# Reshaping an antibody Fv against a DUF4176 protein

Our target, a DUF4176 domain-containing protein from Bacillota: MKSIGSIVYLADGNQKIMIINVGPVVEKDGKEYYFDYTGCIYPEGVNPEQVYYFNNEDIDEVIFDGYLDDDGKRLIELFTNWKNNKNKKIEKGNVEEFNNSIPRKKGWGFEW

Our starting binder, an antibody Fv: VH: QVQLQESGPGLVKPSETLSLTCTVSGYSITSKDRWNWIRQPFGKGLEWMGYINYKGRTRFNPSLKNRVTISRDTSKNQFSLKLSSVTAADTAVYYCARFNYRTPLDYWGQGTTVTVSS VL: DIQMTQSPSSLSASVGDRVTITCRASQDISGHLNWYQQKPGKAPKLLIYYADRLQSGVPSRFSGSGSGTDYTFTISSLQPEDIATYFCQQDLTIPYTFGGGTKLEIK

Structure prediction before any mutation:
Amino acid sequence: MKSIGSIVYLADGNQKIMIINVGPVVEKDGKEYYFDYTGCIYPEGVNPEQVYYFNNEDIDEVIFDGYLDDDGKRLIELFTNWKNNKNKKIEKGNVEEFNNSIPRKKGWGFEW
Amino acid sequence: QVQLQESGPGLVKPSETLSLTCTVSGYSITSKDRWNWIRQPFGKGLEWMGYINYKGRTRFNPSLKNRVTISRDTSKNQFSLKLSSVTAADTAVYYCARFNYRTPLDYWGQGTTVTVSS
Amino acid sequence: DIQMTQSPSSLSASVGDRVTITCRASQDISGHLNWYQQKPGKAPKLLIYYADRLQSGVPSRFSGSGSGTDYTFTISSLQPEDIATYFCQQDLTIPYTFGGGTKLEIK
């Protein structure tokens, strides 16, 4: 697992993605899914209507490892333990289904 | 200097499997990058078929309907293409190429022609 | 899939002419657009990457520009050795997709 602030390339794309969250749970069509990460485009930063959900297996290359201390390690451990619990009822999400359904939208306050 | 060279049969019968190998020299396929297969049917443009990356992960063009397999032999510094259930429409020049994030598709093999015919 | 529409499909020009080829993506590709030269019987050769960056060893008469969905490739002064077919290609996301090509001939 990579820490928040890590910068990566994803297997399907060619844009730099900065990890901004670990273990997001998202809803689609009334059903909840989890991912290993939420990311945004580096260097532009967070666009709430255009975030990326992805998993460890979707990371192609790590350009930069984010800051990681004992607090960050504990967060990753807690999520990893939750993820490996066979009693959990939330499925792991699929990158193709989610990111293809999150189009770039007009109306984000980023206008030049 | 990085060099790529395709090899394999130039003639394949319909319904059979096309099999090609790319031999890479001057750079290890396990060091970095994506290692691609790209084809050019006669009278048509270039079509990306898929890649295998330096960690062994594969991605394929959905248009090929799961007929594509890409594998590697790291001890020989080679990666290979298999295309199943071929038809005349699969007659093309086949290239292998390196994708680098800074200078994408910067090194290509010379290409090998594969003809699908009875 | 991102479709790439390239124009013109063929072009004839004289040595010394300025040549312009255009490429349009079906969606915003944020500058993730490359240009290749392919001579007969040869593999494509990368000339321009990330819309406007010149690959090492490529003559400075070649250039690229554009953003969003619309991109332009220019040869400032055409030389005899520039006879080739030119392709644009997006690498924002897989599947990587190519334009239909522009066959350039010298009068």
């Amino acid at each position: 697992m990579k820490s928040i602030g890590s910068i990566v390339y994803l297997a399907d794309g060619n844009q730099k993605i900065m990890i901004i969250n670990v273990g997001p749970v998202v809803e689609k069509d009334g059903k909840e899914y989890y991912f290993d990460y939420t990311g945004c485009i580096y260097p532009e930063g967070v666009n709430p209507e255009q975030v990326y959900y992805f998993n460890n297996e979707d990371i192609d290359e790590v350009i930069f490892d984010g800051y990681l201390d004992d607090d960050g390690k504990r967060l990753i451990e807690l999520f990893t333990n939750w993820k490996n619990n066979k009693n959990k009822k939330i499925e792991k999400g699929n990158v193709e289904e989610f990111n293809n359904s999150i189009p770039r939208k007009k109306g984000w306050g980023f206008e030049w | 200097q990085v060099q790529l060279q395709e090899s394999g049969p130039g003639l394949v019968k319909p319904s059979e499997t096309l099999s090609l190998t790319c031999t890479v020299s001057g750079y290890s396929i396990t060091s970095k990058d994506r290692w691609n297969w790209i084809r050019q049917p006669f009278g048509k443009g270039l079509e990306w078929m898929g890649y295998i990356n330096y960690k062994g992960r594969t991605r394929f063009n959905p248009s090929l309907k799961n007929r594509v397999t890409i594998s590697r032999d790291t001890s020989k510094n080679q990666f290979s293409l298999k295309l199943s259930s071929v038809t005349a429409a699969d007659t093309a020049v086949y290239y292998c190429a390196r994708f680098n994030y800074r200078t994408p598709l910067d090194y290509w093999g010379q290409g090998t022609t594969v003809t699908v015919s009875s | 899939d991102i479709q790439m529409t390239q124009s013109p499909s063929s072009l004839s020009a004289s040595v010394g002419d300025r040549v312009t080829i255009t490429c349009r993506a079906s969606q915003d590709i944020s500058g993730h657009l490359n240009w290749y030269q392919q001579k007969p019987g040869k593999a494509p050769k990368l000339l321009i990457y990330y819309a406007d960056r010149l690959q090492s060893g490529v003559p400075s008469r070649f250039s690229g520009s554009g953003s969003g969905t619309d991109y332009t490739f220019t040869i400032s002064s055409l030389q005899p050795e520039d006879i080739a077919t030119y392709f644009c290609q997006q690498d924002l996301t897989i599947p990587y997709t190519f334009g239909g090509g522009t066959k350039l001939e010298i009068k």

The site has two parts: a strand and loop from Tyr9 to Gln15, and an acidic stretch around Glu57, Asp58, Asp60 and Glu61. Heavy-chain residues carry H:, light-chain residues carry L:, and unprefixed residues are the target's. Numbering is sequential along each chain, not by an antibody scheme.

Every structure and binding effect here comes from prediction, not measurement. We build each candidate on the reference, meaning the best design so far, and compare the two.

## H:F99R + L:H32E + L:I94Y

Here's the takeaway for these replacements: predicted binding deteriorates sharply. In the reference, H:Phe99 and L:His32 flank Asn14, while L:Ile94 rests against Asp12. Two new charges and a bulky ring may disrupt that fit, but without a reliable pose we cannot separate their effects.

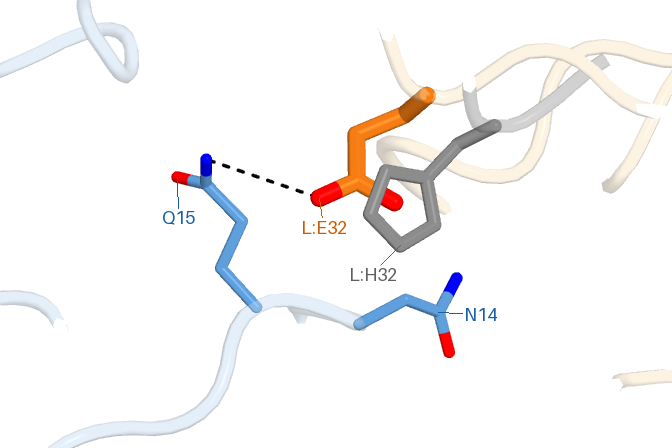
L:H32E beside Asn14 and Gln15, with the old side chain gray, the new one orange and target residues blue. Only one of the repeated predictions is pictured each time, with dashes for its possible hydrogen bonds; a bond that most other predictions lack is treated as absent in the text.

## H:R34I + H:Y101M + L:L92N

If the binder undergoes these replacements, the complex is predicted to form far less readily. No dependable pose emerges. H:Arg34, in CDR-H1, normally hydrogen-bonds to the backbone of Leu10, Ala11 and Gly13 and pairs with Asp60. Isoleucine can do neither, and methionine lacks the hydroxyl that H:Tyr101 offers Asp60.

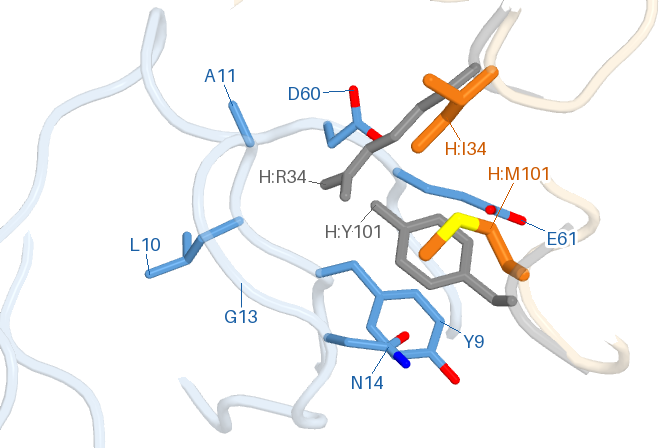
H:Y101M and H:R34I, laid onto the reference pose, near Tyr9, Ala11, Asn14 and Asp60.

## H:R34I + L:D28T + L:S30P + L:D91P

Basically, this set pushes predicted binding far downward, leaving the placement uncertain. L:Asp28 and L:Ser30 have no regular target contacts to lose. The likelier costs are removing H:Arg34 again and replacing L:Asp91, which hydrogen-bonds to Asn14 from CDR-L3, with rigid proline.

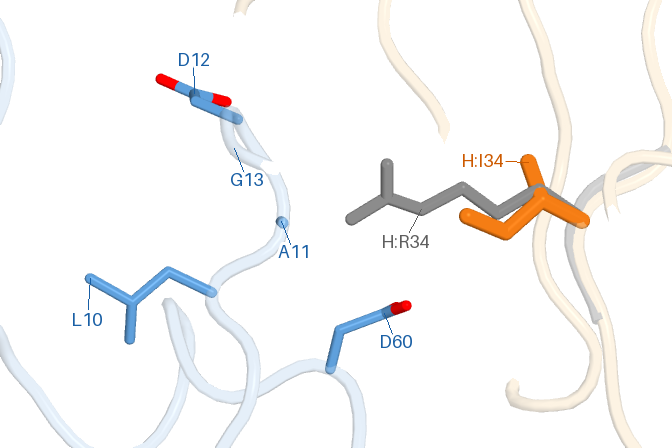
H:R34I, laid onto the reference pose, beside Leu10 through Gly13 and Asp60.

## H:Y54F + H:R59S + L:H32N + L:D91S

The takeaway here: predicted binding deteriorates. We get no trustworthy pose, but we can see what is removed. H:Tyr54 loses the hydroxyl that can bond to Asp60's backbone, H:Arg59 loses the charge that pairs with Asp12, and both light-chain side chains beside Asn14 shrink.

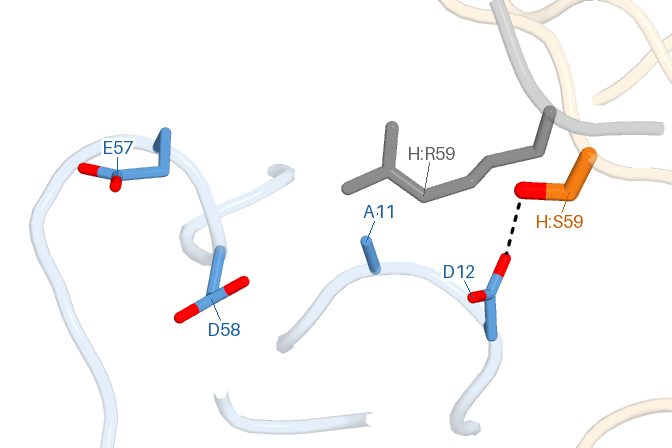
H:R59S near Ala11, Asp12, Glu57 and Asp58.

## H:Y101I + L:T93I

With this pair, the complex is expected to form about as readily. In CDR-H3, H:Ile101 still touches Tyr9 but gives up tyrosine's contacts with Asn14 and Asp60. L:Ile93 trades a hydrogen bond to Asp12's backbone for packing against the target's Ile102. Those bonds may be dispensable, or the new packing may compensate. The reference stays.

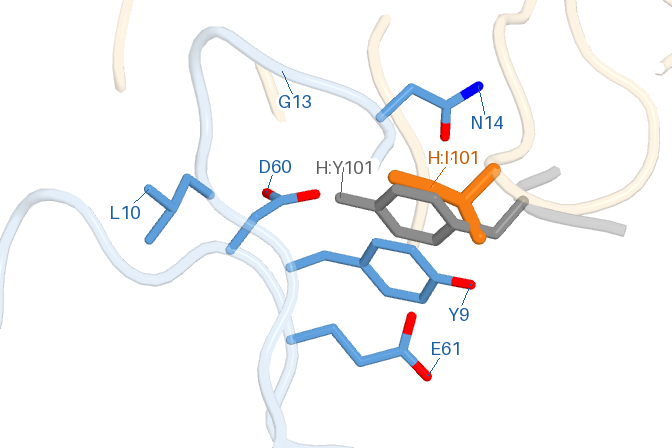
H:Y101I near Tyr9, Asn14 and Asp60.

## H:R34K + L:H32F + L:L92F

Basically, these three push predicted binding upward, and this candidate becomes the reference. H:Lys34 keeps the Asp60 salt bridge and the Ala11 backbone bond, though not those to Leu10 and Gly13. Both phenylalanines preserve their predecessors' contacts along Asn14 and Gln15, while H:Phe99 eases away from Asn14. The contacts alone don't explain the gain; perhaps the rings cover this loop better.

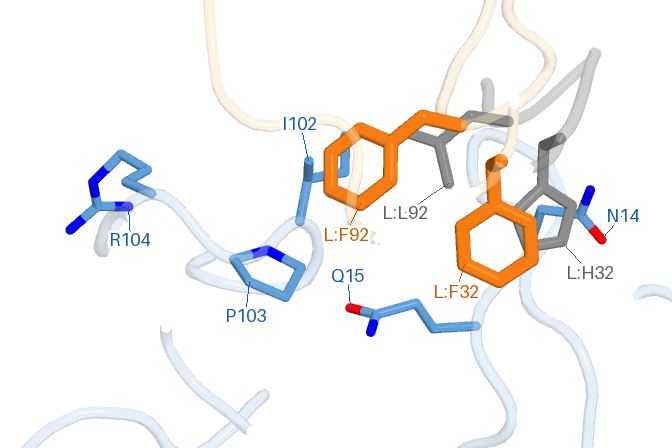
L:L92F and L:H32F near Asn14, Gln15 and the target's Ile102 through Arg104.

## H:R59I + H:Y101A + L:D91T + L:F92H

Here's the takeaway: predicted binding deteriorates badly, with no convincing pose. Isoleucine cannot continue H:Arg59's salt bridge to Asp12, and alanine strips away the ring lying against Tyr9, Asn14 and Glu61. The light-chain replacements also alter both CDR-L3 residues bonded to Asn14, so the damage may be spread widely.

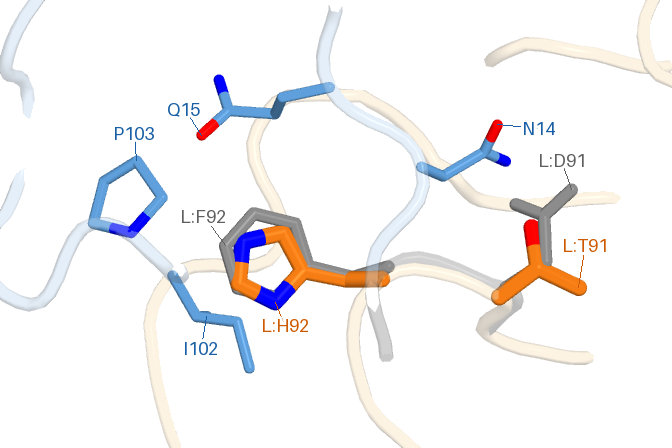
L:F92H and L:D91T, laid onto the reference pose, beside Asn14 and Gln15.

## H:K32H + H:Y51R + H:F99V + L:F32L

If the binder takes these replacements, the modelled complex forms far less readily and its arrangement is unclear. Histidine, usually neutral, is a poor substitute in H:Lys32's salt bridge with Glu61. H:Tyr51 bonds to Ala11's backbone, and arginine there may crowd an already positive CDR-H2. Two rings near Asn14 disappear as well.

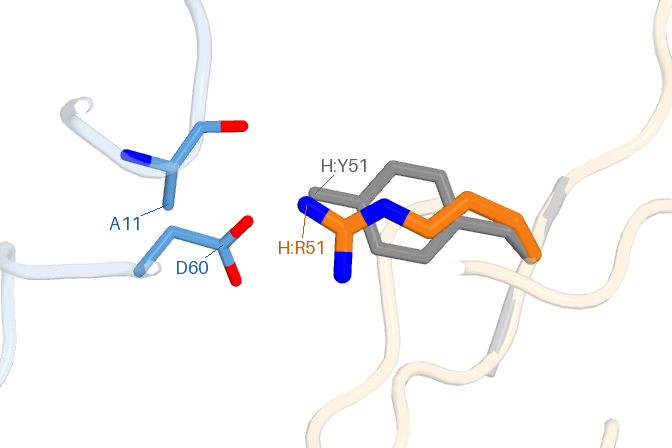
H:Y51R, laid onto the reference pose, near Ala11 and Asp60.

## H:Y54V + L:F92L

Basically, this pair pushes predicted binding nowhere, so we keep the reference. H:Tyr54 and its neighbor H:Lys55 both lose their bonds to Asp60's backbone, apparently at little cost. L:Leu92 packs against Gln15 and bonds backbone to backbone with Asn14, just as phenylalanine does, suggesting this position needs no ring.

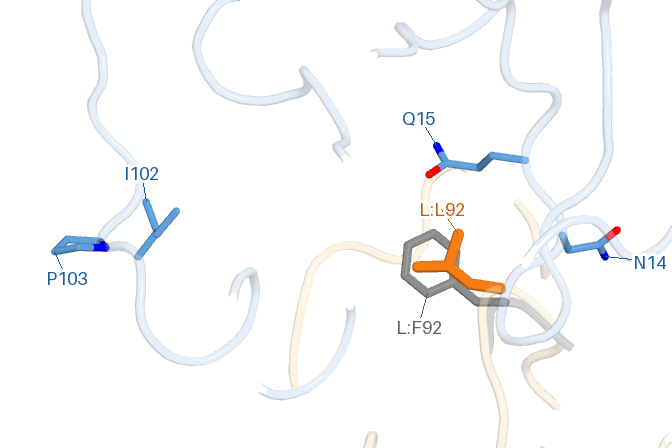
L:F92L near Asn14, Gln15 and the target's Ile102 and Pro103.

## H:Y101H + L:I94L

The takeaway for this pair: predicted binding improves, and we carry both replacements forward. H:His101 keeps the Tyr9 packing and Asp60 bond while adding hydrogen bonds to Asn14. A compact ring that can both donate and accept plausibly suits this polar spot. L:Leu94 stays against Asp12. Elsewhere, H:Arg59 gains salt bridges with Asp58 and Glu96 while H:Arg57 sheds some contacts, so the benefit may not be purely local.

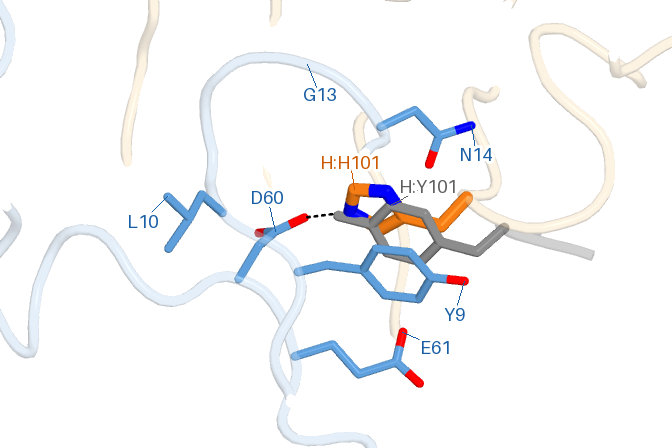
H:Y101H among Tyr9, Gly13, Asn14 and Asp60.

## H:K34L + H:Y51N + H:N53S + H:F99H

With these replacements, the complex is predicted to form much less readily. Leucine loses H:Lys34's salt bridge to Asp60 and bond to Ala11. The shorter H:Asn51 and H:Ser53 no longer bond to Ala11 and Asp60, respectively, and H:His99 only grazes Asn14. The binder shifts, probably because several neighboring anchors go together.

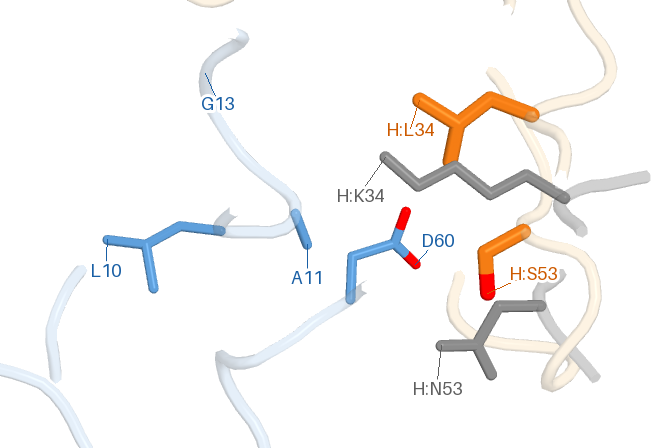
H:K34L and H:N53S near Leu10, Ala11, Gly13 and Asp60.

## H:H101F + H:P104I + L:D91S + L:L94S

Basically, this combination drives predicted binding steeply downward, and no credible pose remains. Phenylalanine cannot make histidine's side-chain bonds to Asn14 and Asp60. The serines shorten residues that pack against Asn14 and Asp12. H:Pro104 hardly meets the target, though it may help shape CDR-H3.

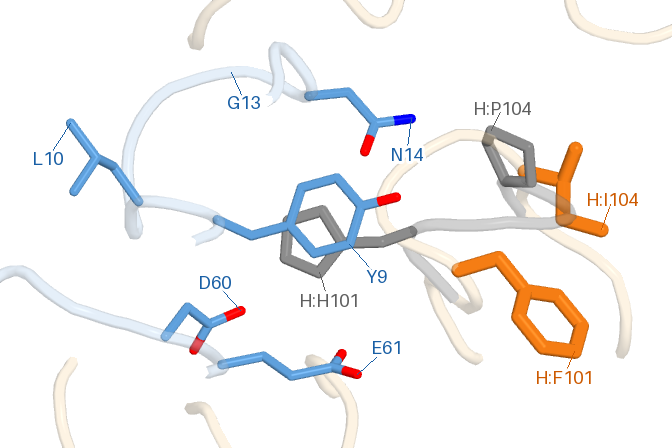
H:H101F and H:P104I, laid onto the reference pose, near Tyr9, Asn14 and Asp60.

## H:H101Y + L:L94F

Here's the takeaway for these two: predicted binding deteriorates severely, with no settled pose. Notice that H:Tyr101 simply restores what the previous reference had. The only new feature is L:Phe94, which suggests that an aromatic ring fits poorly where leucine or isoleucine nestles against Asp12.

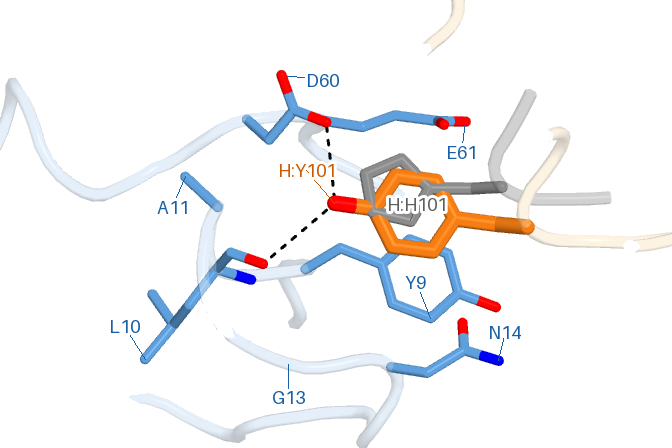
H:H101Y near Tyr9, Asn14, Asp60 and Glu61.

## L:D91E + L:L94F

If the binder undergoes this pair, the complex is expected to form far less readily. Again the placement is unreliable. Glutamate keeps L:Asp91's charge, but its extra length may spoil the bond to Asn14. Since the suspect L:Phe94 is also present, we cannot judge glutamate alone.

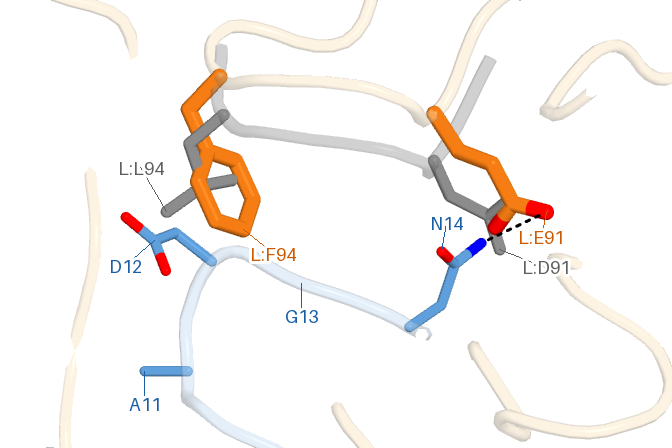
L:D91E and L:L94F beside Ala11 through Asn14.

## L:F32H + L:F92L

Basically, these two reversions push predicted binding downward. Both residues still pack against Gln15, and L:His32 against Asn14, but H:His101 and L:Asp91 lose backbone bonds to Asn14. Because L:F92L appears in an earlier neutral candidate, losing L:Phe32 in CDR-L1 is the likelier cause.

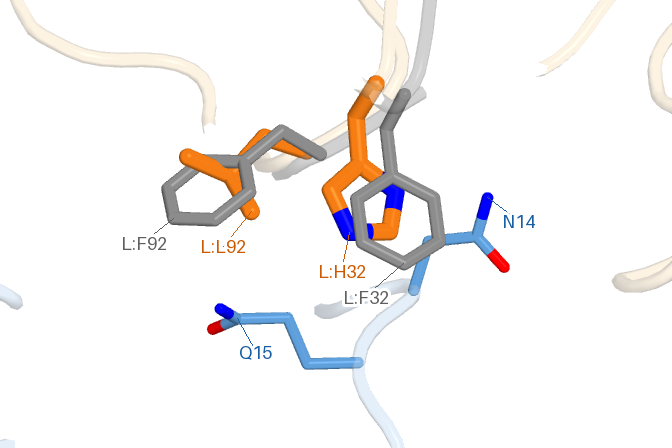
L:F92L and L:F32H beside Asn14 and Gln15.

## H:K34L + H:H101K

The takeaway here: predicted binding deteriorates. H:Leu34 gives up lysine's hold on Ala11 and Asp60, while H:Lys101 reaches the backbone of Leu10, Ala11 and Gly13. But the binder shifts, breaking the bonds from H:Tyr51 to Ala11 and H:Asn53 to Asp60. Supplying the positive charge from another loop apparently isn't equivalent.

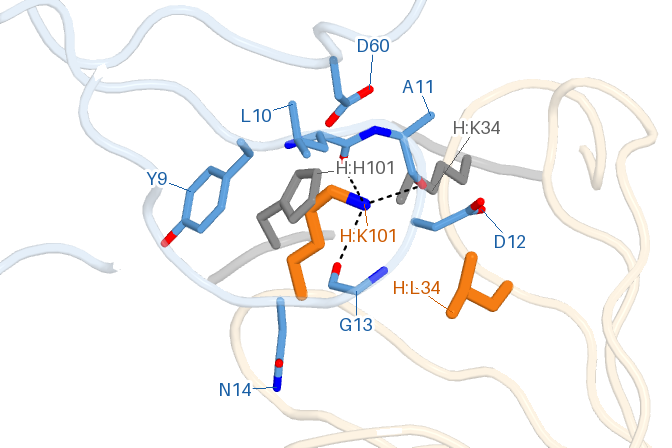
H:H101K and H:K34L near Tyr9 through Asn14 and Asp60.

## H:R57I + L:L94I

With this pair, the modelled complex forms about as readily, and the reference stands. H:Ile57 loses arginine's bond to Glu57's backbone, while L:Ile94 keeps a backbone bond and packing at Asp12. H:Lys34's salt bridge to Asp60 also goes, but H:Arg59 gains one with Asp12. These exchanges may roughly cancel.

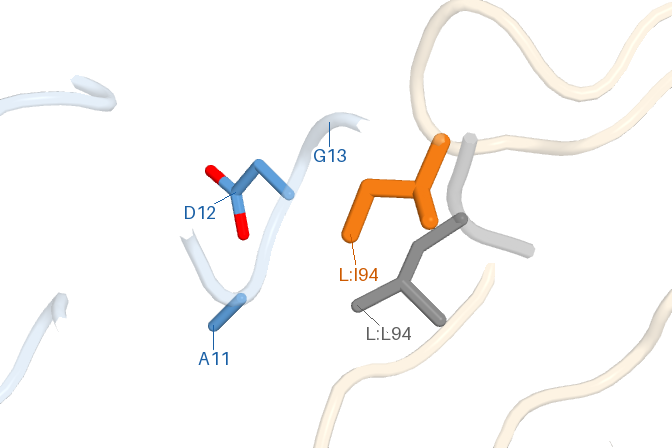
L:L94I beside Ala11, Asp12 and Gly13.

## H:K34R + H:F99D + L:F92L + L:T93I

Basically, these four push predicted binding upward, and the candidate becomes the reference. H:Arg34 now bonds to Asn14 instead of Ala11 and Asp60, while H:Asp99 makes no lasting target contact. L:Leu92 restores the backbone bond to Asn14, and L:Ile93 gives up threonine's bond to Asp12. H:Lys55, H:Arg57 and H:Arg59 pick up contacts with Asp60, Ala11 and Asp12, respectively. Perhaps the aspartate helps position H:Arg34, but no replacement can claim the gain alone.

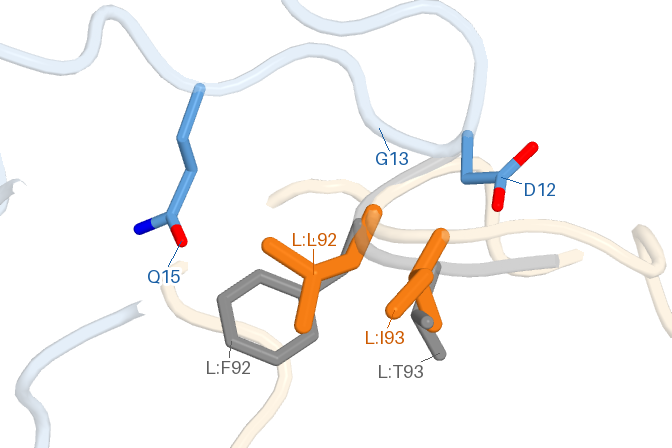
L:F92L and L:T93I near Asp12, Gly13 and Gln15.

## The resulting design

That last candidate is our best overall: VH: QVQLQESGPGLVKPSETLSLTCTVSGYSITSKDRWNWIRQPFGKGLEWMGYINYKGRTRFNPSLKNRVTISRDTSKNQFSLKLSSVTAADTAVYYCARDNHRTPLDYWGQGTTVTVSS VL: DIQMTQSPSSLSASVGDRVTITCRASQDISGFLNWYQQKPGKAPKLLIYYADRLQSGVPSRFSGSGSGTDYTFTISSLQPEDIATYFCQQDLILPYTFGGGTKLEIK

It differs from the start by H:F99D + H:Y101H + L:H32F + L:T93I + L:I94L. Its predicted binding is far better, although confidence in the modelled interface is only moderate.

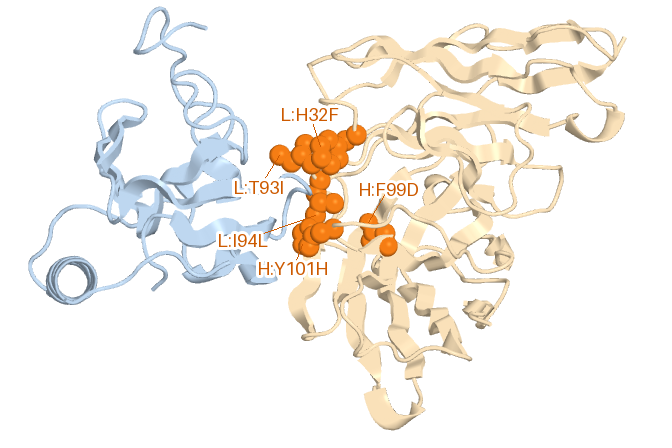
The final complex, with the target pale blue, the binder pale orange and side chains that differ from the start as orange spheres.

## What this target wants

The predictions favor a binder that surrounds Asn14 with hydrogen-bonding partners: H:Arg34, H:His101, L:Asp91, L:Tyr96 and the backbone of L:Leu92. Beside these, they favor hydrophobic cover, with L:Phe32 over Asn14 and Gln15, leucine or phenylalanine at L:92, and leucine or isoleucine at L:94 against Asp12.

For the acidic residues, they favor hydrogen-bond donors and positive charges. H:Asn53, H:Arg57 and H:His101 meet Asp60, H:Arg59 pairs with Asp12, and H:Arg102 pairs with Glu61, while H:Tyr51 holds Ala11's backbone. Some of this is flexible: H:54, H:57 and L:93 each accept a hydrophobic replacement with little predicted net change.

The models argue against a hydrophobic residue in place of arginine or lysine at H:34, an aromatic ring at L:94, replacing L:Asp91, or removing several polar anchors at once. These replacements always come in combinations, so treat each warning as an inference from a recurring pattern.